Sequence variants of a minibinder against Treponema UPF0102 protein HMPREF1222_00687

The target was the UPF0102 protein HMPREF1222_00687 from Treponema.

Target sequence: MTEERLGPAGEAFAAKWLERNGYSVIARNWRTRTGEIDIIAEKNETLIFFEVKTLPHTAFTDLDIIVGNRKQERICKTAKYFLLTHRKYNKMHIRFDVLVLPFDPRTTEEAEPVHLENAFEDYI

Starting minibinder sequence: MEEEEERELAREALRELVEYVRRHPGLKRQIARFLAALIEWVKKNGSERAKRIYIRLLQEALEEVRRQ

All structures and changes in binding described here were predicted by computation, and none was measured.

Candidate 1. L27E put a charged side chain in binder helix 2, where the leucine had rested against target I66. Predicted binding was essentially unchanged, and the starting design remained the parent sequence. The glutamate only grazed target loop residues I66, V67 and G68, which suggested that the leucine contact contributed little in this background.

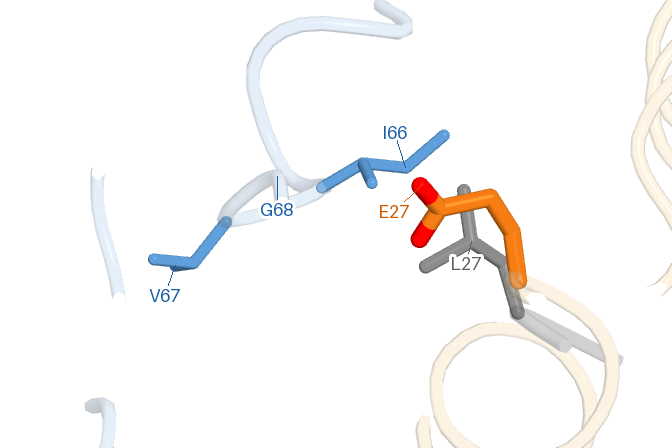
Binder mutation L27E, with the old side chain in gray, the new one in orange and target I66, V67 and G68 in blue. These views use one predicted model apiece and draw its polar contacts as dashes; the text goes by what most predictions agree on, which may be fewer bonds.

Candidate 2. Q30N+L38V shortened two side chains in helix 2. Binder Q30 had donated a hydrogen bond to the backbone of target V67, and binder L38 had lain against target F60. The pair was predicted to impair binding and was dropped. The binder could not be placed reliably on the target. Either shorter residue may have fallen short of its partner, but their effects were not separated.

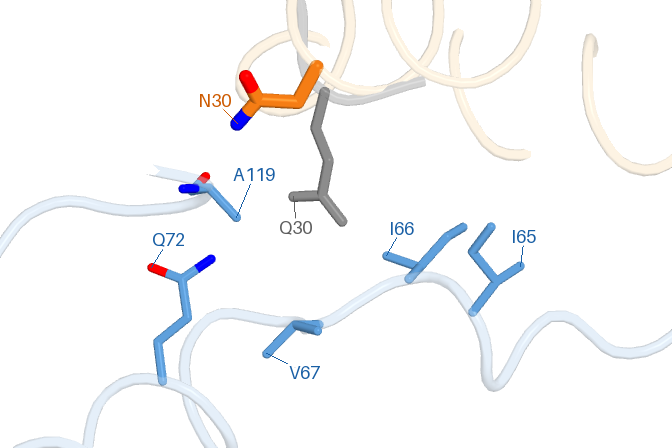
Q30N, with the variant laid onto the parent pose, beside target I65, I66, V67, Q72 and A119.

Candidate 3. L14P+N45Y changed one residue in helix 1 and one in helix 2, neither of which had touched the target consistently. Predicted affinity increased, and the candidate became the parent sequence. Binder Y45 lay against target loop residues A111 and E112, while P14 brushed target T61 and L27 lost its packing with target I66. The added aromatic contact was a plausible cause, since proline usually strains a helix, but this comparison isolated neither mutation.

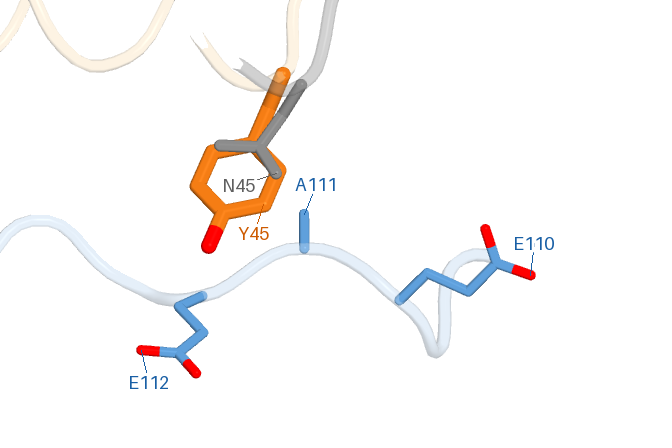
N45Y beside target E110, A111 and E112.

Candidate 4. Y20E+R33M replaced a helix 1 tyrosine that had covered target L63 and I66, and a helix 2 arginine that had hydrogen-bonded to the backbone of target E117 and N118. The candidate ranked far below the parent sequence and was set aside. No dependable binding geometry emerged. A charge beside hydrophobic residues and the loss of the arginine's hydrogen bonds could each have contributed.

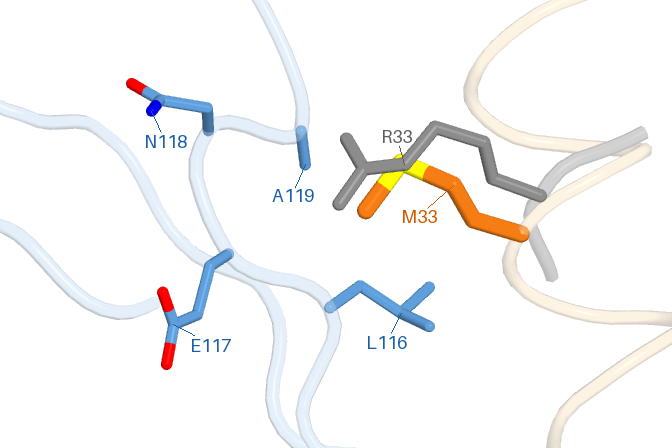
R33M near target L116, E117, N118 and A119.

Candidate 5. In P14T+L38Q, the outgoing binder proline had only brushed target T61, whereas the leucine had contacted target F60 and P102. Predicted binding was greatly reduced, and neither mutation was kept. The modelled complex was too uncertain to assign contacts. A polar amide probably suited this nonpolar patch poorly, although an effect of the threonine could not be excluded.

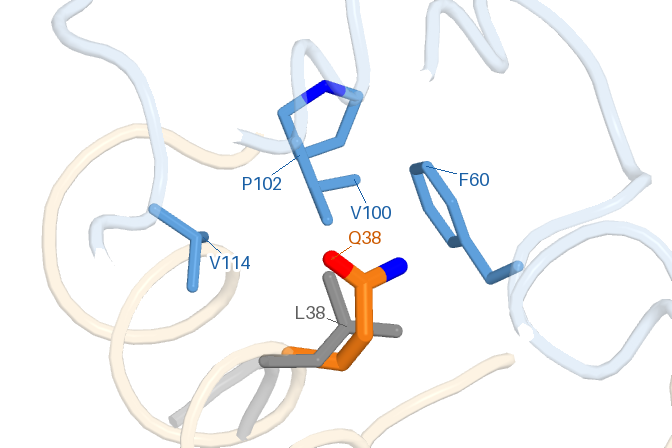
L38Q, superimposed on the parent pose, with target F60, V100, P102 and V114.

Candidate 6. F34L removed an aromatic ring from the middle of helix 2, where it had sat against target I65, V100 and L116. This was expected to hurt binding severely, so the parent sequence was retained. The binder adopted a different pose, in which its L34 met target I65, V100 and V114. With the neighboring binder residues as they then stood, the smaller side chain apparently did not support the earlier arrangement.

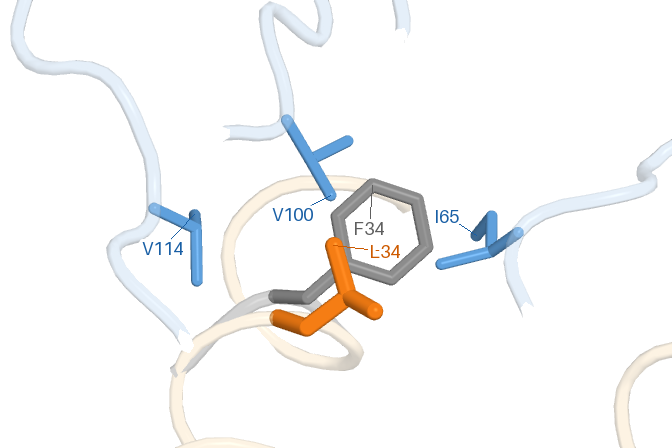
F34L, with the parent binder laid onto the new pose, beside target I65, V100 and V114.

Candidate 7. R33W+Y45K altered two helix 2 positions. The arginine had bonded to the backbone of target E117 and N118, and the tyrosine had leaned on target A111 and E112. Predicted affinity decreased sharply, and the candidate was discarded. Its position on the target was unresolved. Tryptophan cannot reproduce arginine's array of hydrogen-bond donors, and lysine lacks tyrosine's flat ring, so either change may have been responsible.

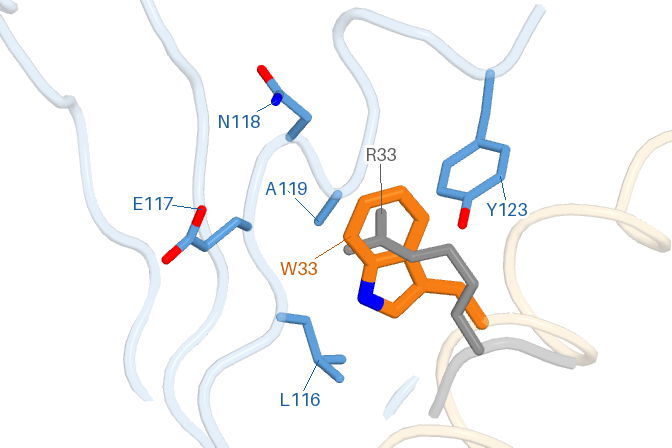
R33W with target L116, E117, N118, A119 and Y123.

Candidate 8. R33M, this time alone, replaced the arginine that had reached the backbone of target E117 and N118. It was predicted to impair binding strongly and was not carried forward. The model gave no trustworthy placement. Methionine is long and flexible but cannot donate hydrogen bonds to carbonyl oxygens, so the arginine's charged tip was probably an anchor. This mutation could also have sufficed for the large drop in candidate 4, leaving the effect of Y20E unknown.

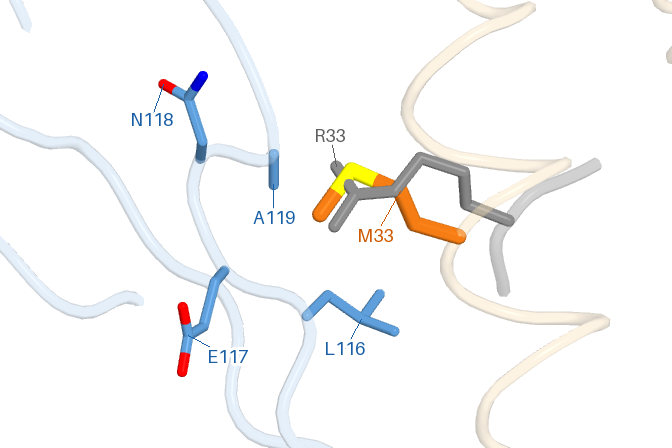
The single mutation R33M beside target L116, E117, N118 and A119.

Candidate 9. E6D+A13F modified helix 1, where binder E6 had contacted target T58 and binder A13 had contacted target T61. The candidate ranked about level with the parent sequence, which was kept. D6 made no persistent contact, F13 still met target T61, and binder L17 lost its packing with target I66. This edge of the interface seemed tolerant, although opposing effects might have cancelled.

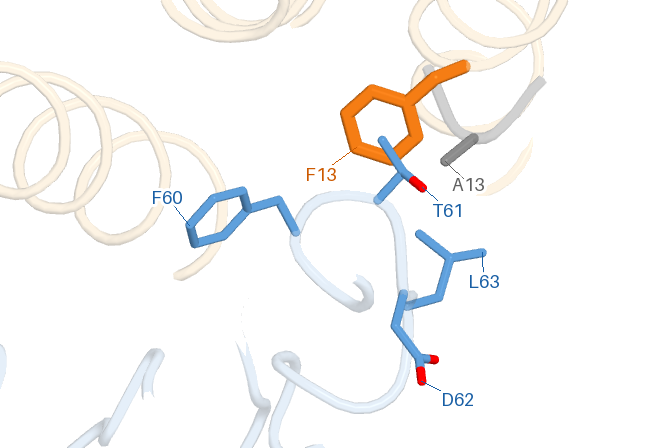
A13F alongside target F60, T61, D62 and L63.

Candidate 10. A37G removed a helix 2 methyl group that had only lightly touched target V114 and L116. Predicted binding was much reduced, and the alanine stayed. No reliable complex was obtained, and such light contacts did not explain the size of the effect. Glycine may have destabilized the helix that carried much of the binding surface.

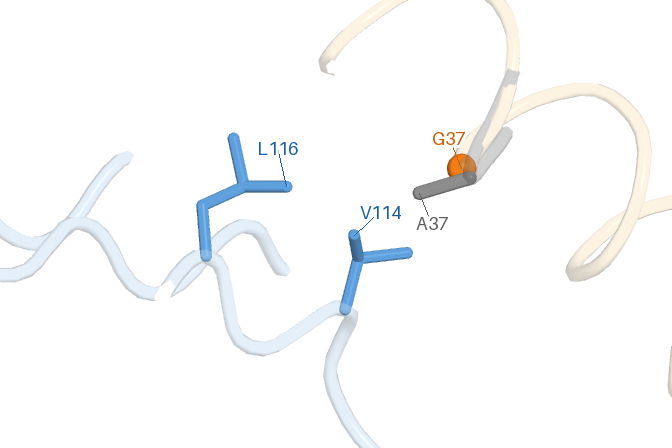
A37G, overlaid on the parent pose, with target V114 and L116.

Candidate 11. I31A trimmed a helix 2 side chain that had pressed against target I66. The mutation was predicted to improve binding and entered the parent sequence. A31 made only marginal contact with target I66, which now packed against binder L27 and Q30 and no longer against binder Y20. Removing the branched side chain may have let this target loop settle more comfortably against the start of helix 2.

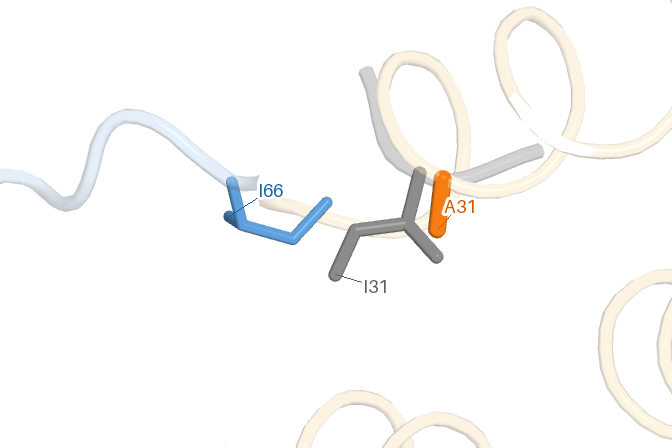
I31A next to target I66.

Candidate 12. F34L was introduced into the parent sequence containing A31, in which the phenylalanine still contacted target I65, V100 and L116. The candidate ranked higher and became the new parent sequence. Binder L34 retained target I65 and L116, L38 gained a contact with target I65, and binder L58 reached target T61. Only I31A distinguished this sequence from candidate 6, so the effect of leucine depended on position 31, about one helical turn away. Smaller residues at both sites may have allowed a close fit that isoleucine had obstructed.

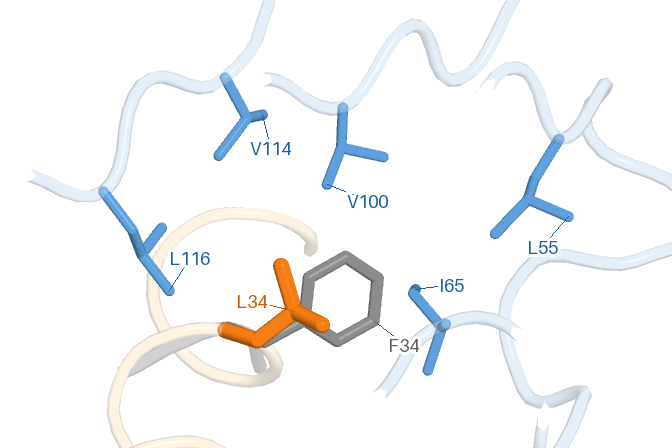
F34L among target L55, I65, V100, V114 and L116.

Candidate 13. P14L returned the starting residue to helix 1, where the proline had by then come to rest against target T61. Predicted binding was improved, and the mutation was adopted. L14 also met target T61, as did Y54 of binder helix 3. Binder Q30, W41 and L58 lost their packing with target I66, F60 and T61, respectively. Leucine probably gave a more regular helix. The result also pointed to N45Y as the source of the gain in candidate 3, though the background had since changed.

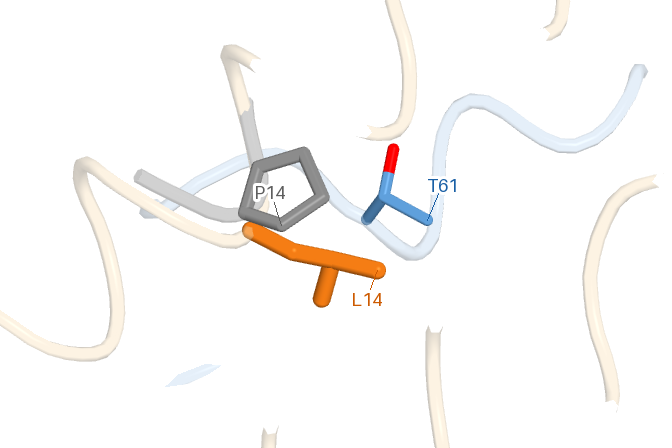
P14L next to target T61.

Candidate 14. E6D+Y20L changed a helix 1 glutamate that had skimmed target T58 and a tyrosine that had lain against target L63. Predicted affinity decreased, leaving the parent sequence in place. D6 had no lasting contact, and L20 met target I66 instead of L63. Binder Q30 and L58 gained target I66 and F60, respectively, but L14 lost target T61 and L38 lost target I65 and P102. Because E6D had appeared in the neutral candidate 9, Y20L was the likelier cause, although it was not tested alone.

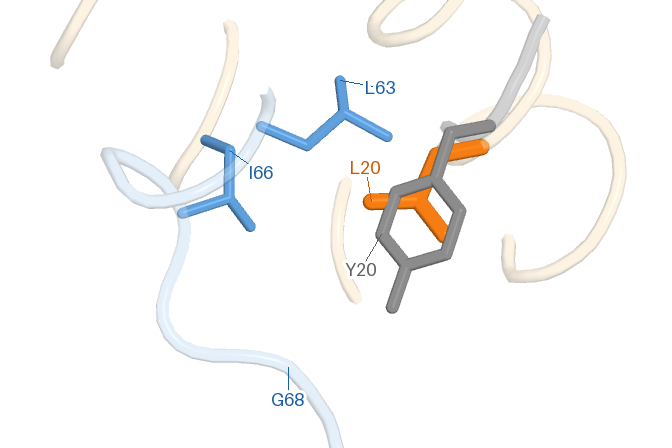
Y20L with target L63, I66 and G68.

Candidate 15. Y45F removed the hydroxyl from the helix 2 tyrosine that had rested on target A111 and E112. The candidate ranked far lower and was rejected. F45 kept only the contact with target E112, and binder L14, Y20 and L38 lost their packing with target T61, L63 and I65, respectively. The hydroxyl may have helped to seat the whole binder, but no hydrogen bond had been assigned to it, so the large effect was only partly explained.

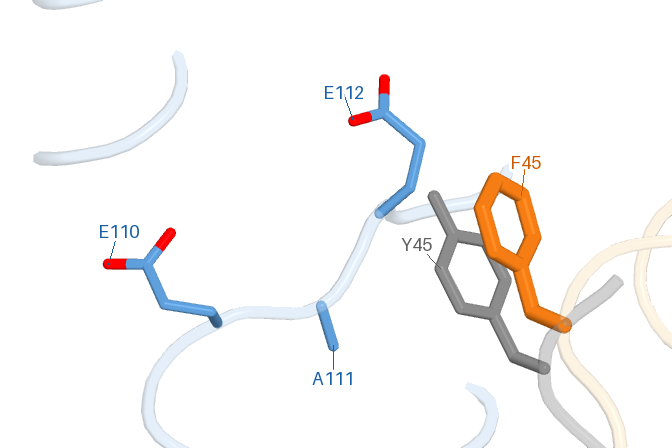
Y45F beside target E110, A111 and E112.

Candidate 16. Q30L replaced the helix 2 glutamine that had both touched target V67 and hydrogen-bonded to its backbone. The change was expected to hurt binding and was not retained. L30 contacted target A119 instead. Binder R29 lost its hydrogen bond to the backbone of target N118, and binder Y54 lost its packing with target T58 and T61. The glutamine amide probably held the helix in register, a role that would also be consistent with the result for the shorter asparagine in candidate 2.

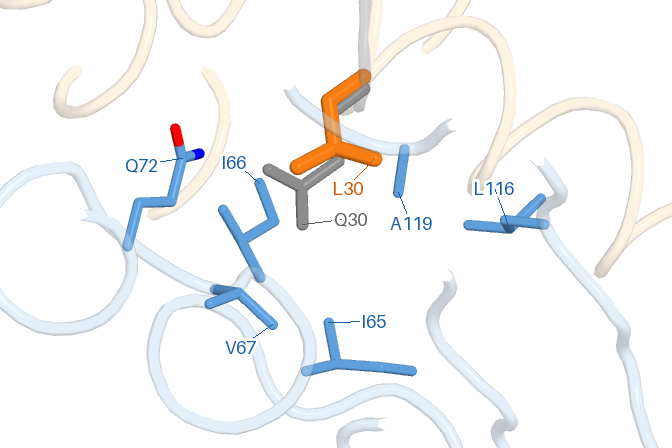
Q30L with target I65, I66, V67, Q72, L116 and A119.

The best design overall was candidate 13, which differed from the start by I31A+F34L+N45Y. It ranked far higher than the starting design, and its interface was predicted with confidence.

Final sequence: MEEEEERELAREALRELVEYVRRHPGLKRQAARLLAALIEWVKKYGSERAKRIYIRLLQEALEEVRRQ

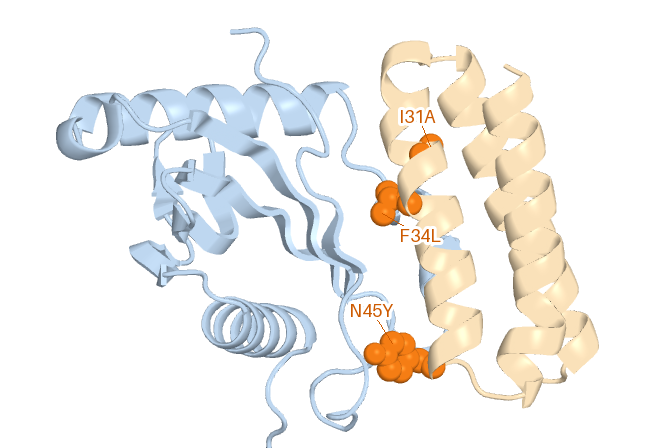
The whole final complex, with the target in pale blue, the binder in pale orange and the side chains that differ from the start as orange spheres.

The predictions favored a binder whose helix 2 laid nonpolar side chains against the target's hydrophobic surface. Binder L34 and L38 together covered target F60, I65, P102 and L116. Binder W41, which was never varied, contacted target P102, F103, A111 and V114 and hydrogen-bonded to the backbone of E112. Around this center, the preferred residues were glutamine at 30 and arginine at 33, both bonding to the target backbone, and tyrosine at 45 against target A111 and E112. Alanine was favored at 31 and 37, and leucine outranked phenylalanine at 34 only alongside A31. Binder L14, L17, Y20 and Y54 added packing along the target segment from T58 to I66.

The predictions disfavored nonpolar replacements at binder positions 30 and 33, loss of the hydroxyl at 45, glycine at 37, proline at 14, and L34 combined with I31. Smaller or polar residues at 38 and replacements of Y20 also appeared unfavorable, although that evidence came only from paired mutations.